Side-chain swaps in a minibinder against an OsmC family peroxiredoxin

The target is an OsmC family peroxiredoxin from Burkholderiales.

Target sequence: MRPLELLEIALAACIRMSIDMATERAGATPPAVTVRVTIDRQDHETGFDVSLHFATAPSPAHEALAHEAVRTSPVARTLGKPVAIRPAAIVTT

Starting binder sequence: SEEVSPETLEKLVEAMKDQVEMIVEFYGPKTVEEFVEVLEEKNPGMVEQLKKLLGEHEVEKAFKFFELAFEAIKKGIDFEELVEQIAEVLES

The predicted pose of the binder on its target:
Amino acid sequence: MRPLELLEIALAACIRMSIDMATERAGATPPAVTVRVTIDRQDHETGFDVSLHFATAPSPAHEALAHEAVRTSPVARTLGKPVAIRPAAIVTT
Amino acid sequence: SEEVSPETLEKLVEAMKDQVEMIVEFYGPKTVEEFVEVLEEKNPGMVEQLKKLLGEHEVEKAFKFFELAFEAIKKGIDFEELVEQIAEVLES
Repeated sequence: MRPLELLEIALAACIRMSIDMATERAGATPPAVTVRVTIDRQDHETGFDVSLHFATAPSPAHEALAHEAVRTSPVARTLGKPVAIRPAAIVTT
Repeated sequence: SEEVSPETLEKLVEAMKDQVEMIVEFYGPKTVEEFVEVLEEKNPGMVEQLKKLLGEHEVEKAFKFFELAFEAIKKGIDFEELVEQIAEVLES
């Protein structure tokens, strides 16, 4: 078990809660989402990817809400990387 | 081999601390125990998933990360000290 994987899981849980806070403020009920964090760097540069995997396809409004929640999160601000919203869990076919 | 540079670790710890601070402001837990309850409520099944992926020892480490960040926020522990504490947990 890599120490980095433990941090990836902890950060994913944190980001998941940012989405929950945003949806609660908006009064929205988006599809269930799983957050995955991949940290892909060593000495000089942190490669940081956040992917959102929705159980069913979100509406454009729900997708925008989730993307905004991640974009404004402390994690995204501190690490300065764009967030990839992946359709892997979104595609139901 | 995969290793975490000191700069990378500092960024990750900073991000986690700032995220925990936002959670504390939003949900208002007053103790470590209340904070853990919020984490479990918002991440249902997290303990079981972590046990399957990591084993029980590593689950304790994951909760220790959150506890350390929460204590740093409440007690004003220096950021460098927090980074050292997290690094020790990672090595245990």

None of these binders has been made or assayed, so every structure and binding effect here is a computed prediction.

The starting binder is the first reference, and the first swap is Y27T. In binder helix 1, Y27 lies against target M21 and hydrogen-bonds to target E24. Predicted binding is greatly reduced. The variant has no reliable modelled pose, but threonine is probably too short to replace either the ring's packing or the hydroxyl at its tip.

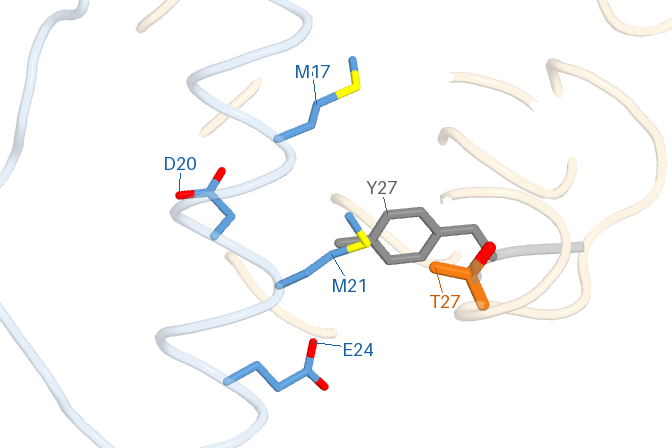
Binder swap Y27T near target M17, D20, M21 and E24, with the old side chain gray, the new one orange and target residues blue. Dashes in these pictures mark polar contacts in a single prediction; some don't hold up in repeat predictions, and the text doesn't count them.

M16A changes a helix 1 methionine that only grazes target A10, L11 and C14. The swap is predicted to be harmful, and the binder can no longer be placed with confidence. Such light contacts hardly explain the loss, though methionine may fill space that steadies the helix against the target.

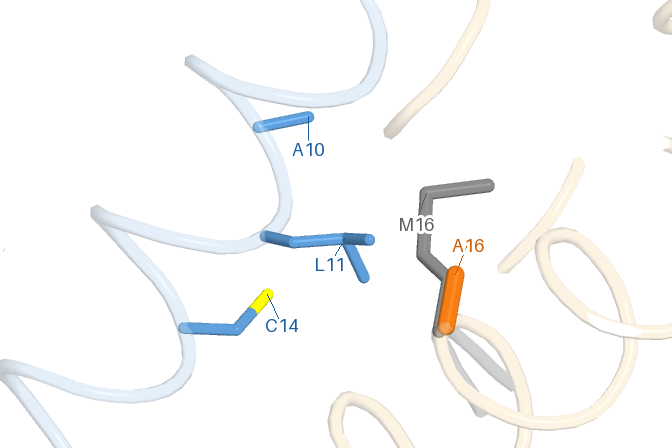
Binder swap M16A beside target A10, L11 and C14.

A62I enlarges a helix 4 alanine that just reaches target L6. Predicted binding is improved, and this variant becomes the reference. I62 rests against target L6, I9 and A10, so the larger side chain likely covers a nonpolar patch of helix that alanine leaves mostly open.

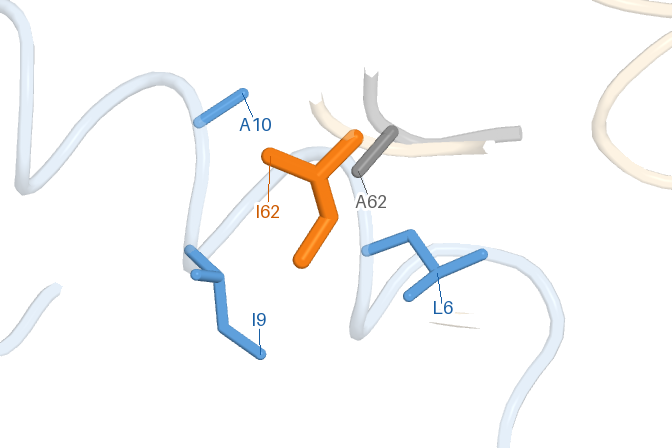
Binder swap A62I with target L6, I9 and A10.

Q19V replaces a helix 1 glutamine that touches target C14 and V75 and hydrogen-bonds to target S18 and the C14 backbone. Predicted binding is far weaker, so Q19 stays. Valine meets target C14 and M17, but the binder shifts, and its T8, L12 and A15 each lose some packing. A short nonpolar side chain cannot supply glutamine's hydrogen bonding, which may help align the whole helix.

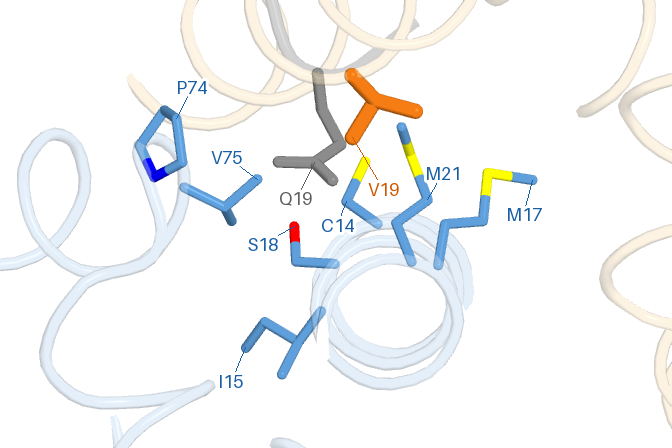
Binder swap Q19V among target residues including C14, M17, S18 and V75.

In I23K+N43E+L50F, the outgoing I23 of helix 1 contacts target M17, loop residue N43 skims target A13, R16 and M17, and L50 of helix 3 sits against target I9. The combination is predicted to be very harmful and is dropped. No dependable pose emerges. Putting a charged lysine against a nonpolar methionine is one plausible cost, but the three effects cannot be separated.

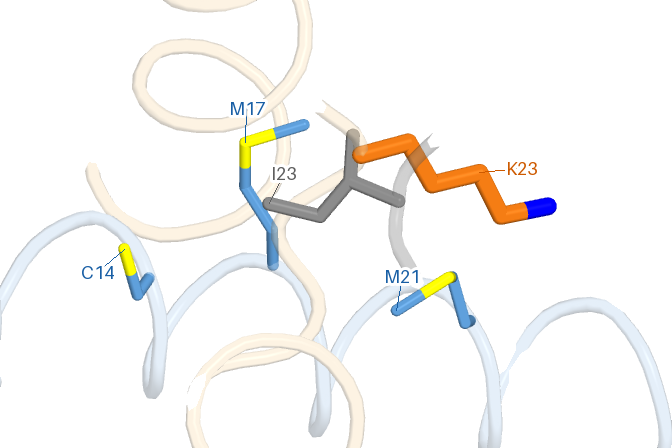
Binder swap I23K, overlaid on the reference pose, with target C14, M17 and M21.

V4I adds one carbon to a valine in the binder's N-terminal loop that leans on target L4. Predicted binding is essentially unchanged, and the reference keeps valine. I4 reaches target P3 as well as L4, while binder T8 loses its packing against target T46. The gain and the loss may offset each other.

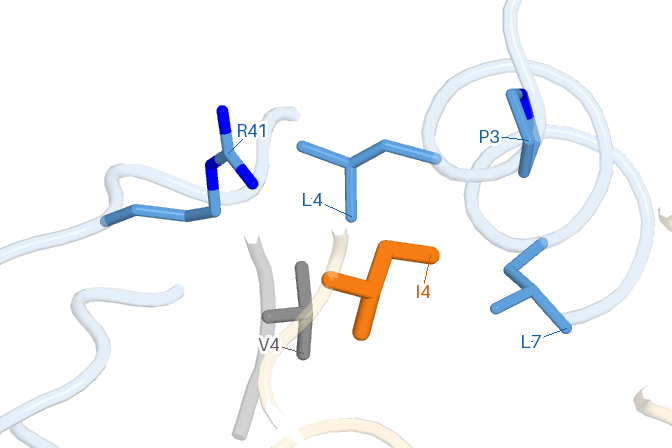
Binder swap V4I near target P3, L4, L7 and R41.

I62F puts an aromatic ring in place of the isoleucine covering target L6, I9 and A10. The swap is predicted to be harmless but brings no clear benefit, so I62 remains. F62 trades target L6 for A13 while keeping I9 and A10, and binder Y27 gains packing against target E24. The patch seems to accept either nonpolar shape.

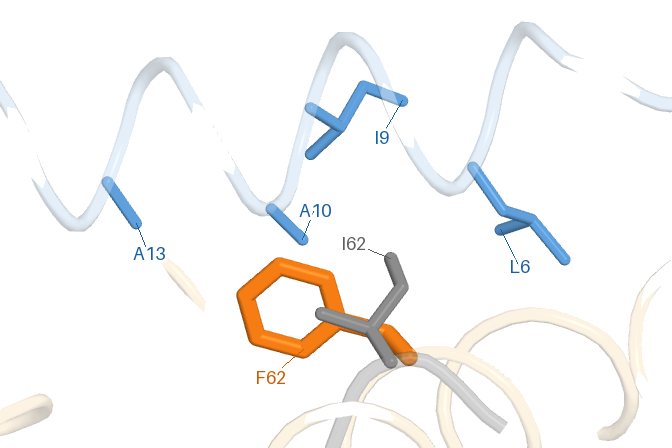
Binder swap I62F against target L6, I9, A10 and A13.

I86M alters a helix 5 residue in marginal contact with target L7. Predicted binding is about the same, and the swap is not kept. Methionine makes equally little contact, which suggests a peripheral position. Elsewhere, binder M16 gains packing with target A10 and binder K42 gains a backbone hydrogen bond to target R16, with no evident benefit.

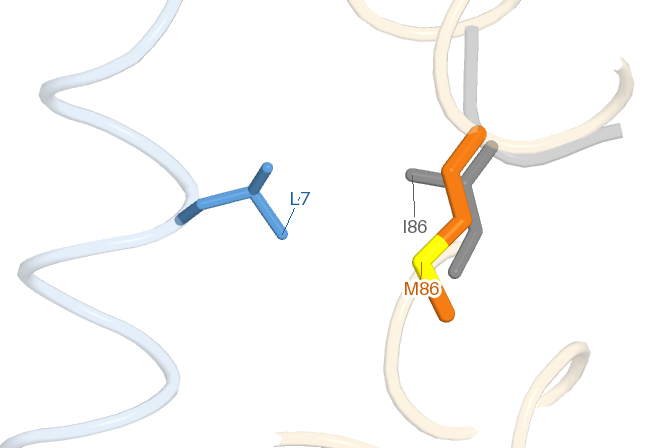
Binder swap I86M beside target L7.

F65M removes a helix 4 ring that presses on target L6 and L7. Predicted binding is stronger, and the reference now carries A62I+F65M. M65 only brushes target L6, L7 and A10. Binder Y27 gains packing against target E24, but binder T8, Q19 and I62 each lose some, so the contacts do not explain the improvement. Flexible methionine may simply fit among its neighbors more easily than a rigid ring.

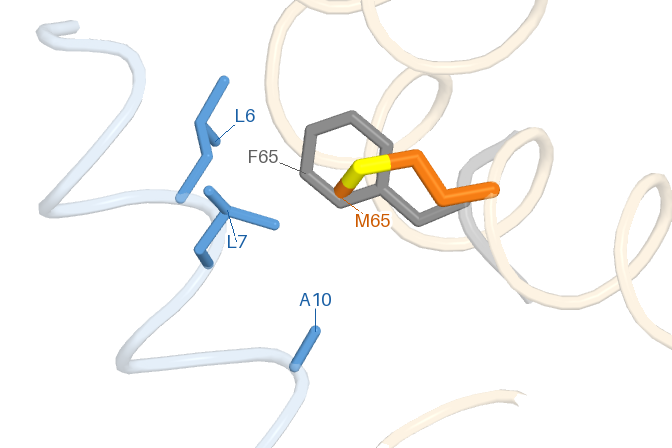
Binder swap F65M with target L6, L7 and A10.

E2D shortens an acidic residue of the N-terminal loop that, in this reference, lies loosely against target R2, L4 and R41. Predicted binding is effectively unchanged, so E2 stays. D2 forms a salt bridge with target R2, and binder Q19 regains contact with target V75. An ion pair near a chain end probably adds little, because water competes for both charges.

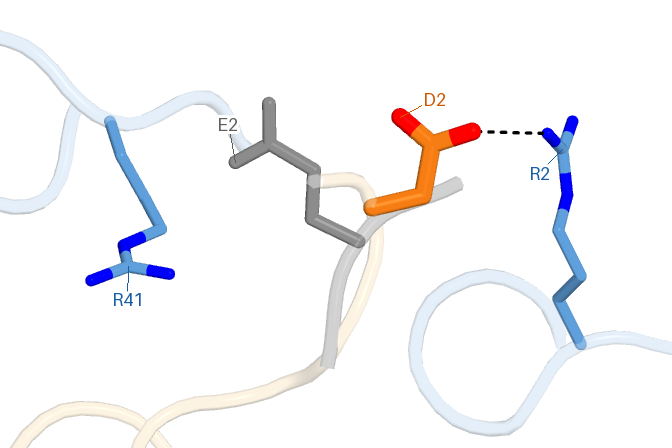
Binder swap E2D near target R2 and R41.

E14N+A15K+D18F changes a cluster on helix 1. E14 contacts target T78, A15 nestles among target V75, T78 and L79, and D18 hydrogen-bonds to that same threonine. Predicted binding is sharply reduced, and the reference stands. With no trustworthy pose, the cause is uncertain. Lysine may be too long and too charged for the alanine's niche, and phenylalanine cannot make the aspartate's hydrogen bond.

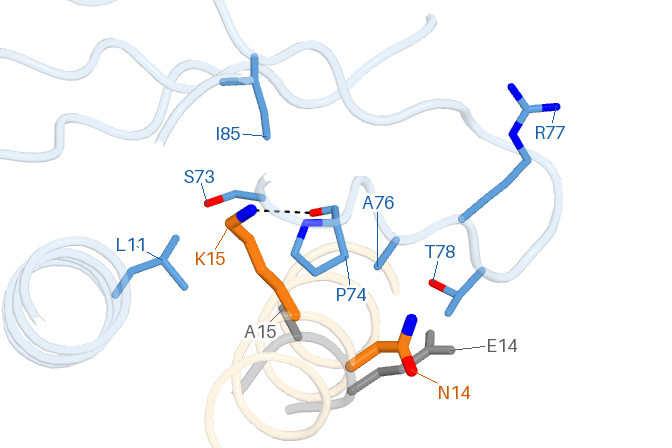
Binder swaps A15K and E14N with target residues including L11, P74, R77 and T78.

E14D+M22I+K42D involves helices 1 and 2. E14 touches target T78, M22 lies across target S18, M21 and P74, and K42 contacts target M17 while forming a salt bridge with target E24. The set is predicted to be severely harmful and is discarded. Its pose is unresolved. An acid facing target E24 would turn attraction into repulsion, although the other two swaps also shorten the binder's reach and may contribute.

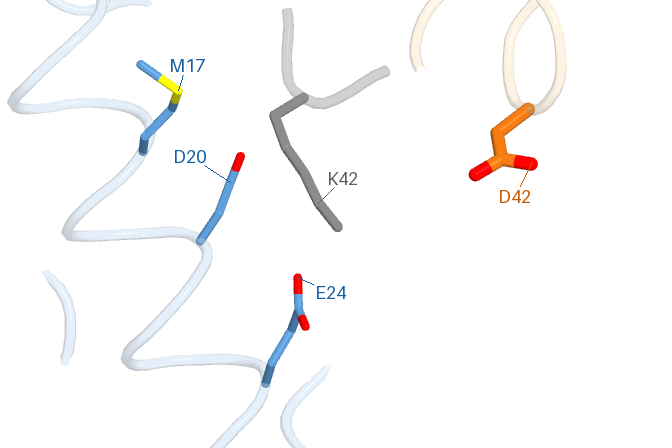
Binder swap K42D, overlaid on the reference pose, with target M17, D20 and E24.

V4W returns to the loop valine, which now sits against target P3 and L4. Predicted binding is weaker, so valine is retained. Despite its size, tryptophan packs only against target P3. Binder L12 also loses contact with target L79, and binder Y27 its packing with target E24. Since isoleucine is tolerated here, the large ring probably exceeds the room available.

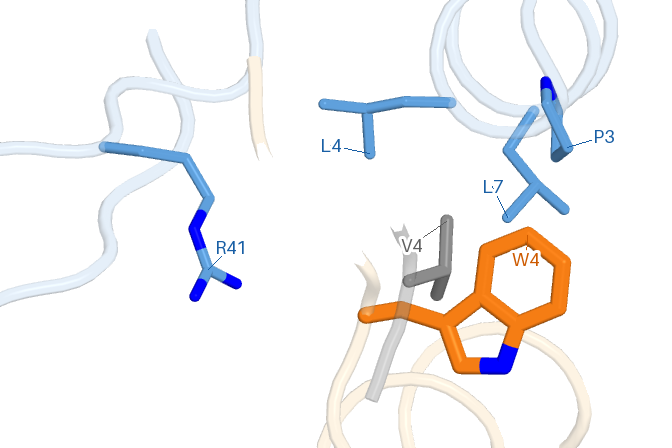
Binder swap V4W near target P3, L4, L7 and R41.

In S5V+L12V+L53E, neither loop residue S5 nor L53 of helix 3 has a consistent partner on the target, while L12 of helix 1 reaches target L7, L11, I39 and L79. Predicted binding is greatly improved, and all three swaps join the reference. V5 lies against target R41, V12 keeps only target L7 and L11, and E53 grazes target T34. Binder L9 now meets target L7, and binder M16 meets target A10 and C14. Meanwhile, binder Q19 loses its hydrogen bond to the target backbone, and binder F26 and Y27 lose packing with target E24. A smaller residue at position 12 might let helix 1 settle differently while V5 secures the loop, but no single swap can be given the credit.

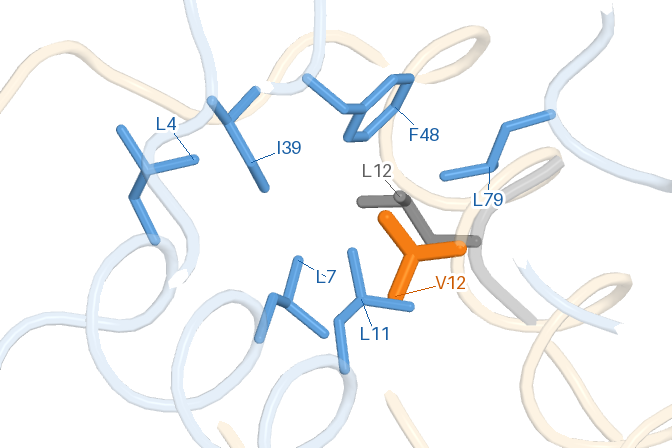
Binder swap L12V among target L4, L7, L11, I39, F48 and L79.

V4T+L9M+D18L acts on the loop and helix 1. V4 now touches target P3, L4 and L7, L9 contacts target L7, and D18 hydrogen-bonds to target T78. The variant is predicted to be harmful and is not adopted. M9 preserves the leucine's contact, but T4 only skims target R41 and L18 only skims target P74 and T78. The hydrogen bond from binder T8 to target T46 also disappears. Lost nonpolar packing at position 4 and lost hydrogen bonding are both plausible causes.

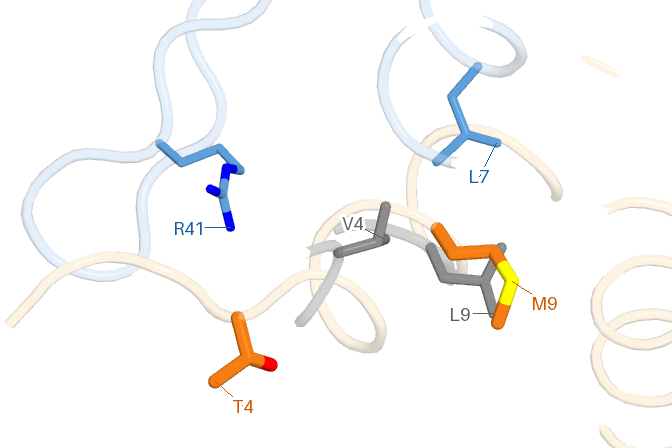
Binder swaps V4T and L9M with target L7 and R41, the reference binder overlaid on the variant's pose.

I62W again replaces the helix 4 isoleucine that spans target L6, I9 and A10. Predicted binding is reduced, leaving I62 in place. Tryptophan keeps these partners and adds target A13, yet contacts elsewhere rearrange. Some form, while binder M16 loses target C14 and binder Q19 and N43 lose target M17. Read alongside alanine, isoleucine and phenylalanine, this suggests a size limit beyond which extra bulk disturbs neighboring packing.

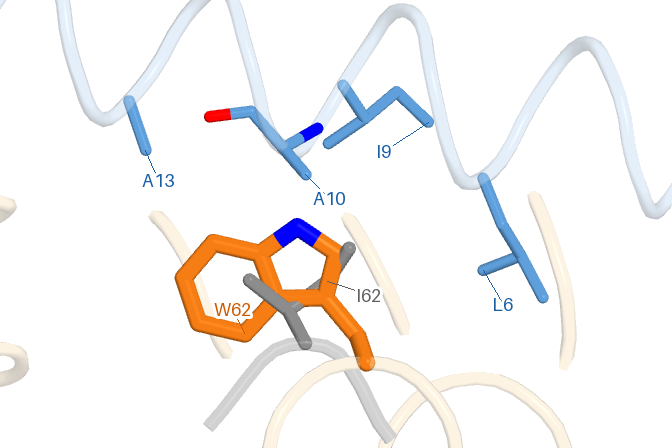
Binder swap I62W against target L6, I9, A10 and A13.

M46H exchanges a helix 3 methionine that rests on target A13 and R16. The swap is predicted to be harmful, so M46 stays. Histidine makes only faint contact with target R16, and binder V5, M16 and Q19 lose some packing, despite gains elsewhere. The shorter, more polar ring probably cannot follow this surface as methionine does.

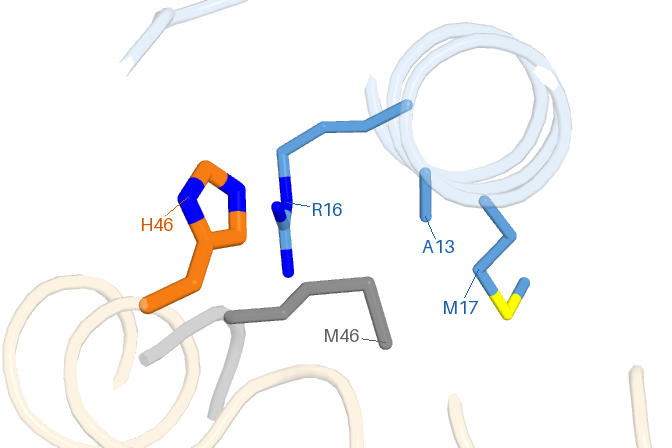
Binder swap M46H beside target A13, R16 and M17.

In V12L+D18L+L90M, the outgoing V12 contacts target L7 and L11, D18 hydrogen-bonds to target T78, and L90 of helix 5 covers target P3, L6 and L7. Predicted binding is weaker, and the reference holds. L12 reaches target I39 and L79 again, M90 keeps the same partners as before, and L18 gives up the hydrogen bond. The result fits a preference for valine at position 12, aspartate at position 18 or both, but neither is tested alone.

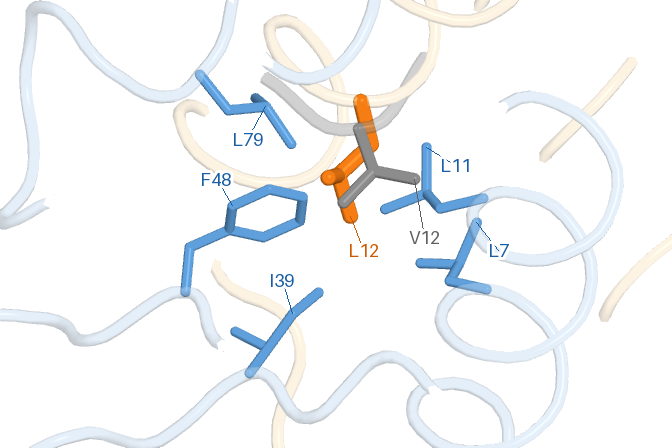
Binder swap V12L among target L7, L11, I39, F48 and L79.

Q19I+E58P+F66L spans helices 1 and 4. Q19 touches target C14, M17 and P74 and hydrogen-bonds to target S18, E58 lies against target M1 and L6, and F66 covers target A10, A13, C14 and M17. Predicted binding is far weaker, and the variant is set aside. It yields no credible pose. Isoleucine lacks the amide, proline can disrupt a helix and leucine covers less surface than phenylalanine, so any of the three could contribute.

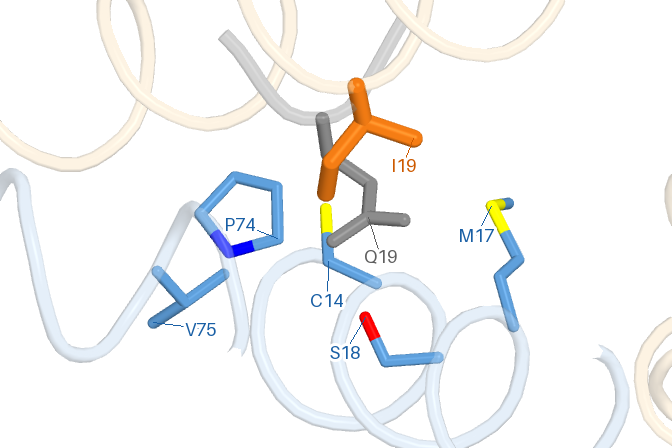
Binder swap Q19I, overlaid on the reference pose, with target C14, M17, S18, P74 and V75.

The best design overall carries S5V+L12V+L53E+A62I+F65M. Its predicted binding is far stronger than that of the starting binder, and its interface is modelled with confidence.

Final binder sequence: SEEVVPETLEKVVEAMKDQVEMIVEFYGPKTVEEFVEVLEEKNPGMVEQLKKELGEHEVEKIFKMFELAFEAIKKGIDFEELVEQIAEVLES

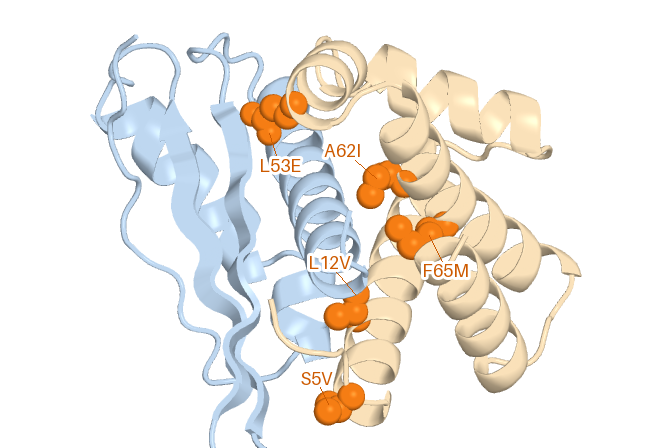
The whole final complex, with the target pale blue, the binder pale orange and side chains that differ from the start as orange spheres.

The predictions favor a binder that covers the target's largely nonpolar stretch from P3 to M21 with side chains of well-matched size. On the binder, that means isoleucine or phenylalanine at position 62, valine or isoleucine at 4, and methionine at 16, 46 and 65. V5, V12 and E53 are favored as a group. A small A15 and nonpolar M22, I23, F66 and L90 also line the modelled interface, although their individual worth is untested. Binder positions 2 and 86 tolerate conservative swaps.

The predictions also favor polar groups that reach specific partners. The clearest cases are binder Q19, which hydrogen-bonds to target S18, and binder Y27, which pairs ring packing on target M21 with a hydrogen bond to target E24. Binder D18 facing target T78 and binder K42 facing target E24 look worth keeping, on the weaker evidence of combined swaps.

The changes to avoid in the binder are tryptophan at 4 or 62, alanine at 16, histidine at 46, and short replacements for Q19 or Y27. Lysine against the target's nonpolar patches, an acid opposite target E24 and proline in helix 4 are also suspect. Throughout, predicted binding seems to depend more on how well a side chain fits than on how many target residues it touches.